The target is the protein ApaG from Hyphomicrobiales. The site addressed by a 65-residue minibinder is made mostly of β-strands, bordered by loops and a short helix, and mixes small nonpolar side chains with charged ones.

Target sequence: METAVTHGIEVRAEAFFLEERSNPDEDEFVWSYHIEIINHGSHPVRLVSRHWTITNADGASEIVEGSGVVGKQPLLESGGQFEYSSAAPLDTPSGIMVGHYMIERGAEELLQVTIPPMSLDSPYEDRAYH

Starting binder sequence: MFLTEEIEGKAVWLVVQVDEEGYYNVMVFYKQPGAKIPSGDILVDVKAKSLEEAIEKIREWIRSQ

Here is the predicted structure of the unmutated complex.
Amino acid sequence: METAVTHGIEVRAEAFFLEERSNPDEDEFVWSYHIEIINHGSHPVRLVSRHWTITNADGASEIVEGSGVVGKQPLLESGGQFEYSSAAPLDTPSGIMVGHYMIERGAEELLQVTIPPMSLDSPYEDRAYH
Amino acid sequence: MFLTEEIEGKAVWLVVQVDEEGYYNVMVFYKQPGAKIPSGDILVDVKAKSLEEAIEKIREWIRSQ
Repeated sequence: METAVTHGIEVRAEAFFLEERSNPDEDEFVWSYHIEIINHGSHPVRLVSRHWTITNADGASEIVEGSGVVGKQPLLESGGQFEYSSAAPLDTPSGIMVGHYMIERGAEELLQVTIPPMSLDSPYEDRAYH
Repeated sequence: MFLTEEIEGKAVWLVVQVDEEGYYNVMVFYKQPGAKIPSGDILVDVKAKSLEEAIEKIREWIRSQ
């Protein structure tokens, strides 16, 4: 479990390799990941958008961005939290996900909230071994 | 198997695994323009006896949104 706190907003992130959804012989690797977002501040905040940079073991990167997460723009009251899970497929046995959320506080404040980097690791990342 | 498809006017990645019983397990992701690897938030995960049936389930899900 990795964690980061930005503007009193805590983000926890963890990735899990899905062996049963992967096909290593064809360079097909899948992780699930779980995110928890906790508002430690005194004011309500709303998650507006996400931005991910996902980089495979060869250094190829893709940007994934969009409104909300899992079809939602959750409102987090003071002390409130939201959590969700999703998946990340790669064509290499390892990689990294980094990113941020844009979070609205009040009527006019837009905050960039760091998502802690997630290493996407698998039993196959040392291909010389196999 | 990673595939790209256009379903109901939406560009998607399909992440296909066939289990030992022969069922197709398919995760679906929206495809960003120009993407070279599948990535992003999962939209739906379906199970079917064939890829054809899986795609029809995905089509029905997209229509219901």

At the outset, binder F29 lies against target A87 and P89, and binder M27 against target R21 and V30. Binder D41 and D45 form salt bridges with target R50 and R21, respectively. All structures and outcomes here come from computation, not from measurement. Each candidate makes one edit to the parent sequence, the best design up to that point.

## Candidate 1: V26R

V26R, in the binder's third strand, brings a large predicted loss. Valine only grazes target R21, and with arginine the binder cannot be placed reliably. Charge repulsion or a disturbed binder fold could be responsible. Valine stays.

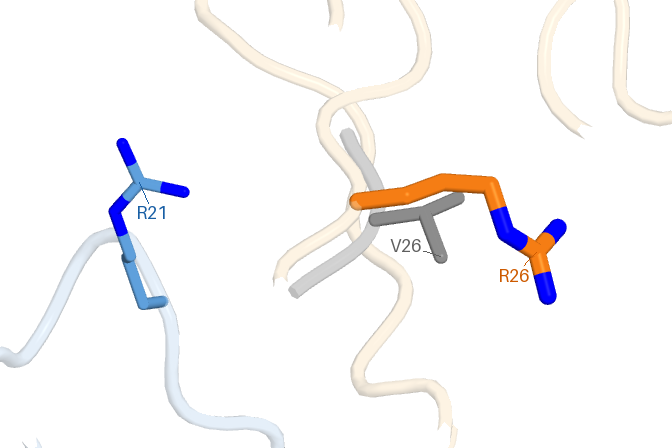
V26R beside target R21, with the old side chain gray, the new one orange and target residues blue. Dashes in these pictures mark polar contacts in a single prediction; the description keeps to bonds found in a majority of the models.

## Candidate 2: F2I

F2I, in the N-terminal loop, leaves predicted binding about the same. Isoleucine keeps the packing and backbone hydrogen bond with target E28 but gives up target P89 and L90, suggesting that those ring contacts add little. The edit is not kept.

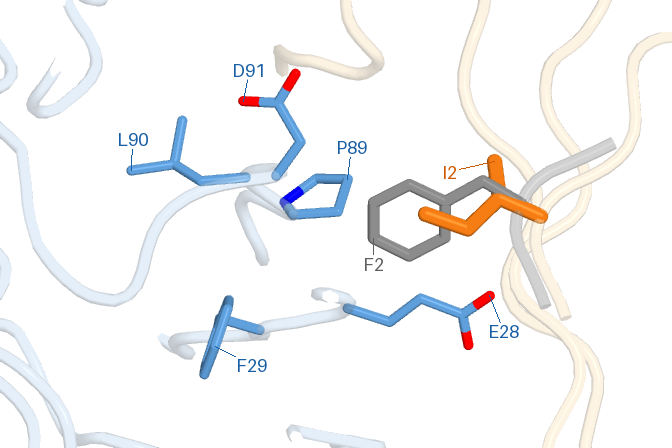
F2I with target E28, P89 and L90.

## Candidate 3: F29L

In the third strand, F29L is predicted to weaken binding. Phenylalanine covers target A87 and P89, whereas leucine reaches only P89. A broad ring probably suits these small residues better, and it is retained.

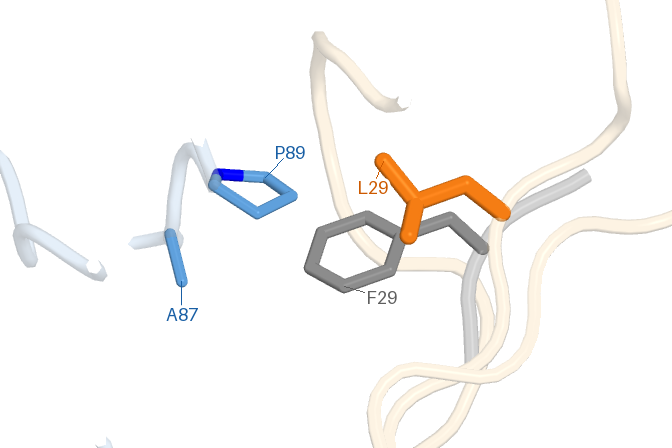
F29L with target A87 and P89.

## Candidate 4: S39T

The loop edit S39T is predicted to strengthen binding greatly. Serine merely brushes the target, but threonine packs against target I54, E62 and P89 and hydrogen-bonds to the P89 backbone. Its extra methyl group plausibly fills a gap and orients the hydroxyl. Elsewhere, binder M1 and V16 gain backbone hydrogen bonds, while binder V15 and P38 leave target P89. S39T enters the parent sequence.

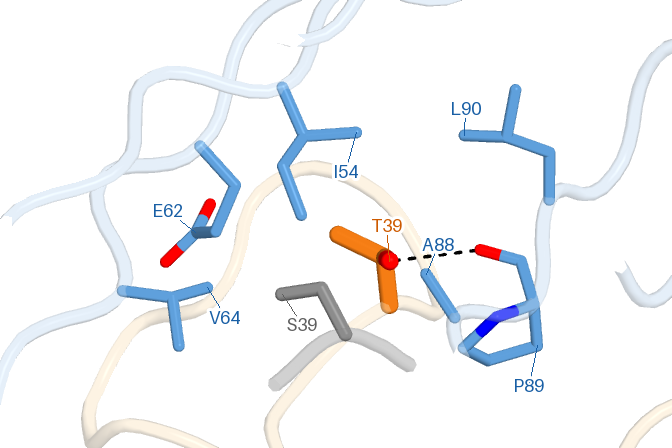
S39T among target I54, E62, V64 and P89.

## Candidate 5: K36N

A large predicted loss follows from K36N, in the same loop. Asparagine preserves the backbone hydrogen bond to target E62 and adds one from its side chain. Removing a positive charge near that glutamate may cost more than the new bond returns. Lysine remains.

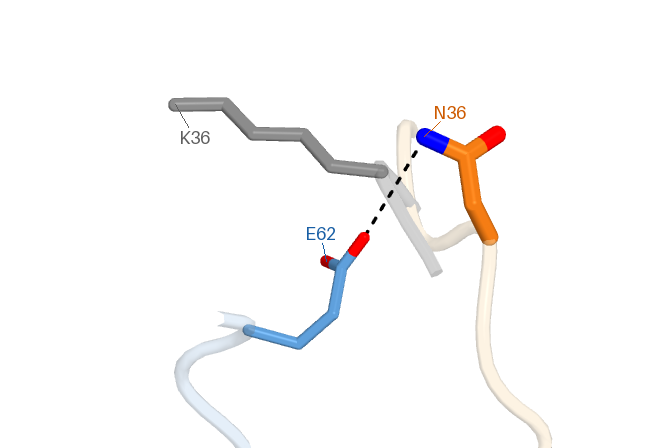
K36N near target E62, with the old binder laid onto the new pose.

## Candidate 6: F29I

F29I is predicted to diminish binding sharply. In the parent sequence the ring now spans target A87, A88 and P89; isoleucine yields no trustworthy model of the complex. As with leucine, a smaller aliphatic group seems unable to replace the flat ring, so the edit is dropped.

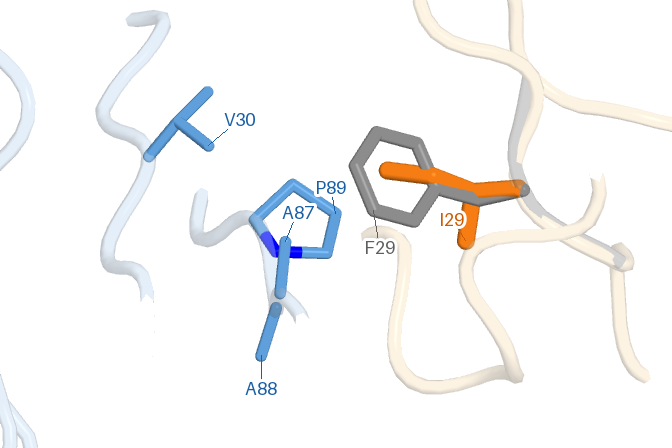
F29I laid onto the earlier design's pose, with target V30, A87, A88 and P89.

## Candidate 7: A35K

The loop edit A35K produces a large predicted loss and is discarded. Alanine scarcely meets target E62, while lysine hydrogen-bonds to the backbone of target I63. Contacts also shift around binder D41 and the N-terminus, so the longer side chain may disturb how the binder sits.

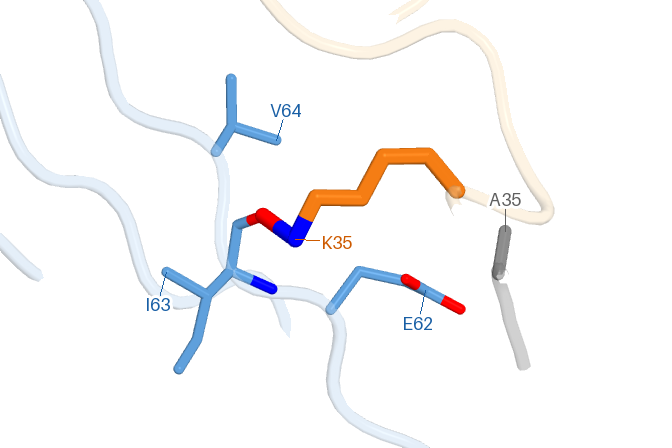
A35K alongside target E62, I63 and V64.

## Candidate 8: D45V

Predicted binding is essentially unchanged by D45V, in the fourth strand. The salt bridge to target R21 disappears, and valine finds no lasting partner. The bridge thus appears dispensable, although new packing by binder F2 and V15 may compensate. The parent sequence keeps aspartate.

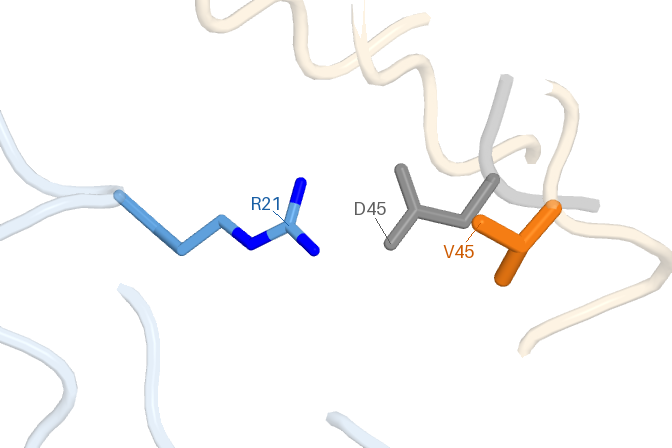
D45V opposite target R21.

## Candidate 9: I42M

I42M, in the loop before the fourth strand, is predicted to boost binding. Isoleucine in the current parent sequence only skims target S86 and A87. Methionine packs against A87, and its backbone hydrogen-bonds to both residues. The flexible, unbranched side chain may let the loop settle against this target strand. The edit is carried forward.

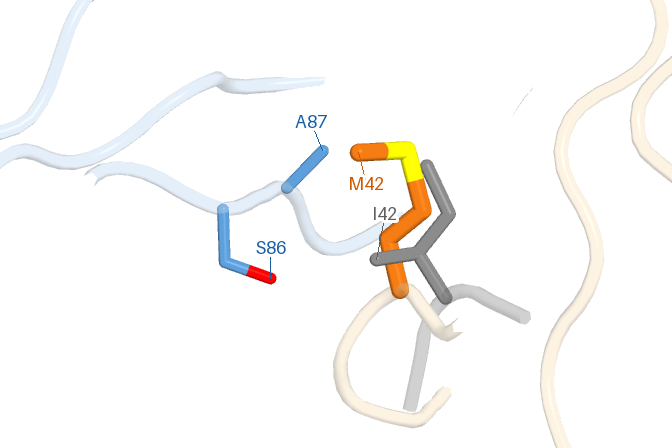
I42M with target S86 and A87.

## Candidate 10: Q17K

Q17K, in the second strand, gives a predicted gain. Glutamine rests against target E20 and R21; lysine keeps the E20 contact and hydrogen-bonds to the backbone of target S22. A positive charge probably also suits the acidic target pair E19 and E20. Q17K joins S39T and I42M in the parent sequence.

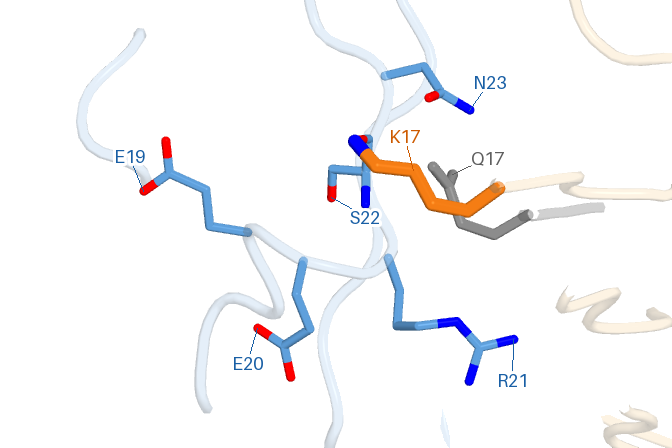
Q17K with target residues E19 through N23.

## Candidate 11: D45Y

D45Y is predicted to weaken binding substantially and is set aside. The salt bridge to target R21 gives way to a glancing contact. Since valine loses the same bridge without penalty, the bulk of tyrosine is a likelier cause than the missing charge alone, though the parent sequence has changed in between.

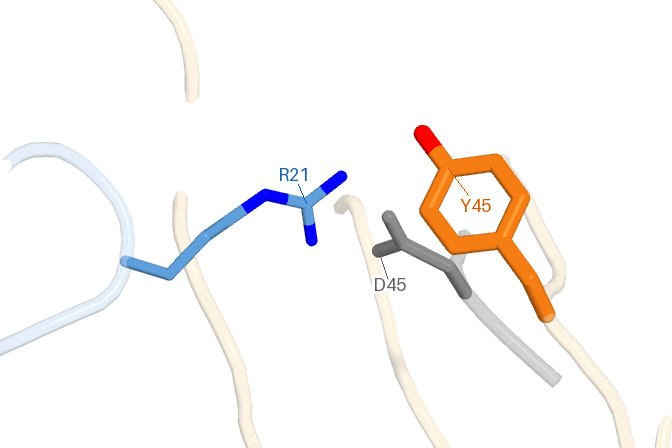
D45Y beside target R21.

## Candidate 12: P38F

The loop edit P38F leads to a large predicted loss. Proline touches only target D91, whereas phenylalanine reaches target E28, P89, L90 and D91 and adds a backbone hydrogen bond to D91. Proline's restraint on the loop may matter more than this wider contact. Proline is retained.

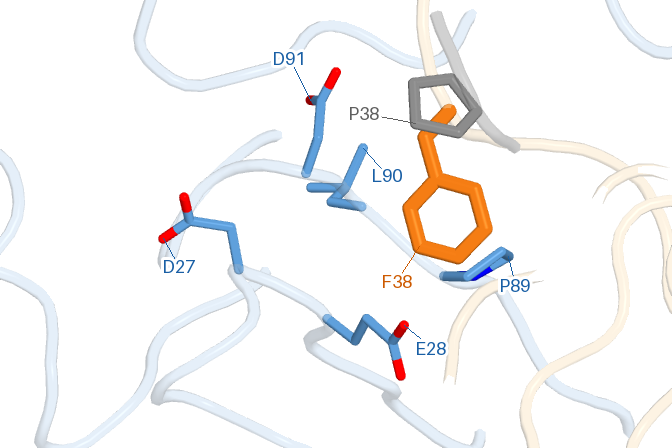
P38F with target E28, P89, L90 and D91.

## Candidate 13: F2A

F2A is predicted to be roughly neutral. Alanine gives up the ring's packing against target E28, P89, L90 and D91, and makes a backbone hydrogen bond to E28. As with isoleucine, the ring looks unnecessary. The parent sequence stands.

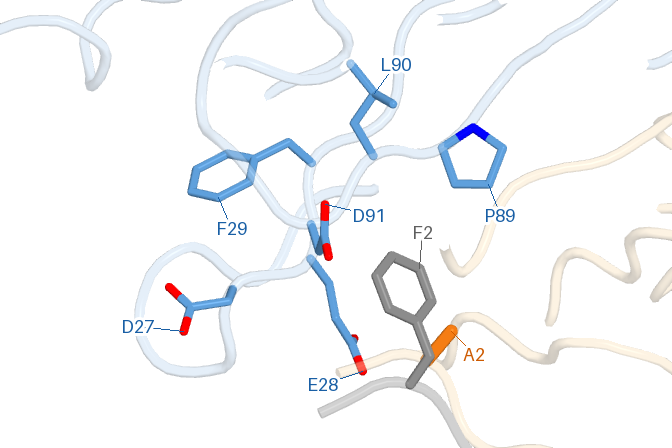
F2A with target E28, P89, L90 and D91.

## Candidate 14: F29Y

With F29Y, the predicted loss is large. Tyrosine keeps target P89 and hydrogen-bonds to the backbone of target A87, but no longer packs against A87 or A88. Accommodating the hydroxyl probably pushes the ring off its nonpolar seat. Phenylalanine stays.

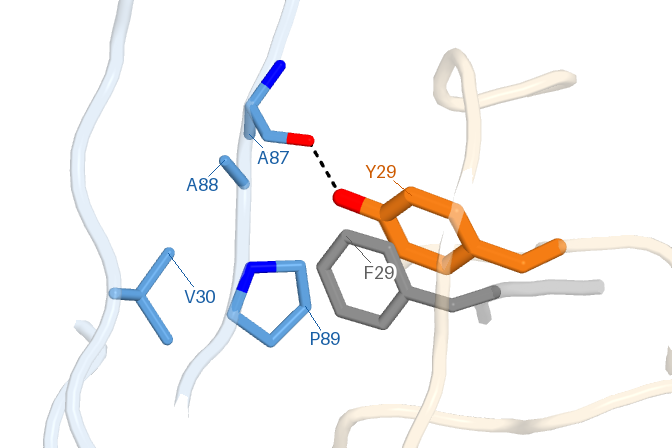
F29Y over target V30, A87, A88 and P89.

## Candidate 15: N25H

N25H, in the third strand, is predicted to diminish binding greatly and is not adopted. Both side chains make only marginal contact with target R21. The effect may be indirect, since binder Q32 loses its hydrogen bond to target I63 and binder T39 its packing against target P89.

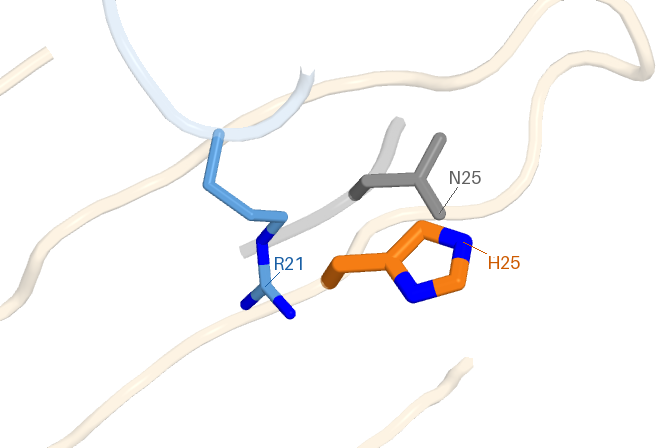
N25H near target R21.

## Candidate 16: F2W

F2W results in a predicted loss. Tryptophan still covers target E28, P89 and L90 and gains a backbone hydrogen bond to E28, but misses D91. Binder V15 and V16 also lose their contacts with target V30 and N23. Because smaller residues are tolerated here, excess bulk is a plausible cause. The edit is dropped.

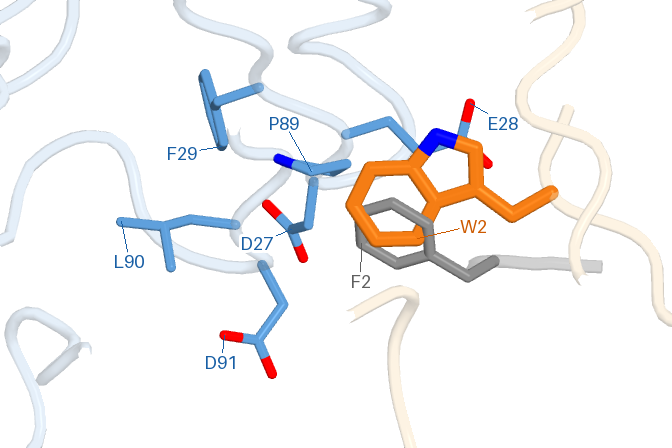
F2W with target E28, P89, L90 and D91.

## Candidate 17: D45Q

D45Q is predicted to weaken binding sharply. A neutral hydrogen bond replaces the salt bridge to target R21, and the binder's N-terminal contacts rearrange. Valine also removes the charge and causes similar shifts without penalty, so the contacts do not explain this result. Aspartate remains.

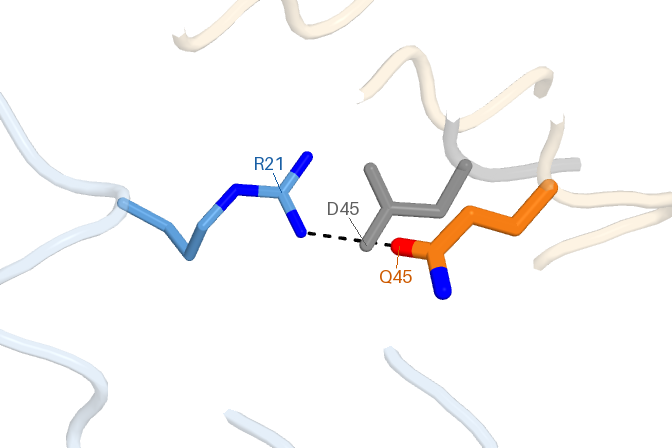
D45Q facing target R21.

## Candidate 18: A35N

A35N gives a predicted loss and is not kept. Asparagine turns alanine's faint contact with target E62 into a hydrogen bond, while binder V15 moves from target V30 to P89. As with lysine, a larger polar group here may alter the overall fit.

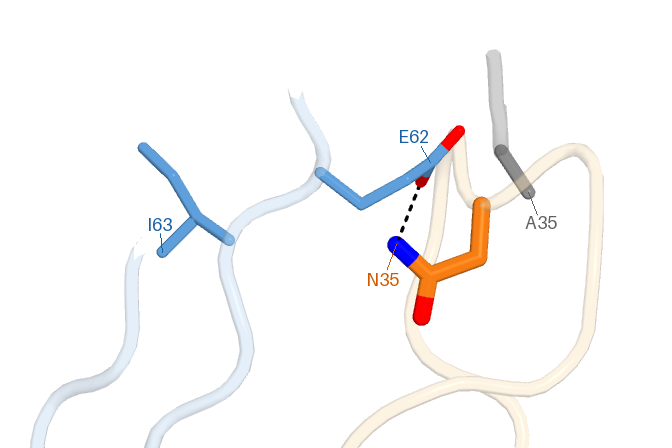
A35N beside target E62 and I63.

## The resulting design

The best design carries S39T, I42M and Q17K. Its modelled interface is confident, and it shows a large predicted gain over the start.

Final binder sequence: MFLTEEIEGKAVWLVVKVDEEGYYNVMVFYKQPGAKIPTGDMLVDVKAKSLEEAIEKIREWIRSQ

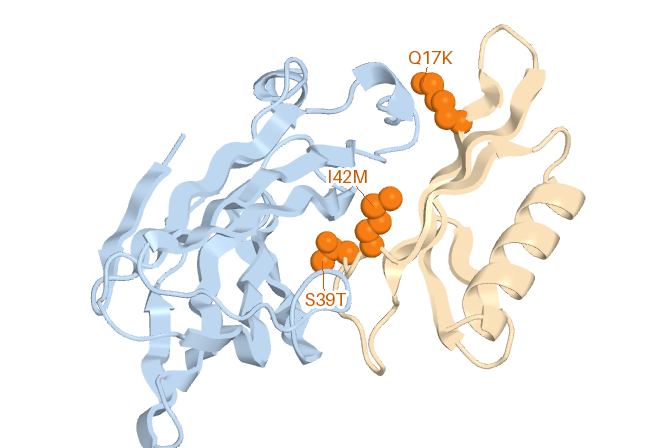
The final complex, with the target pale blue, the binder pale orange and the side chains that differ from the start as orange spheres.

The predictions favor an interface built around target A87 to P89. On the binder, that means phenylalanine at 29 to cover this patch, threonine at 39 to combine packing with a hydrogen bond to the target backbone, and methionine at 42 against target A87. Lysine at 17 suits the target's acidic helix. Binder M27, I37 and D41 also contact the target, but no edit tests them.

The predictions disfavor leucine, isoleucine or tyrosine at binder position 29, and favor keeping A35, K36 and P38, where replacements add hydrogen bonds yet fare worse. Binder N25 and V26 hardly meet the target, but histidine and arginine, respectively, are to be avoided there. Position 2 accepts side chains smaller than phenylalanine but not tryptophan, and position 45 accepts aspartate or valine but not tyrosine or glutamine. Against this target, the favored edits change side-chain size very little, and an added contact alone is a poor guide to predicted binding.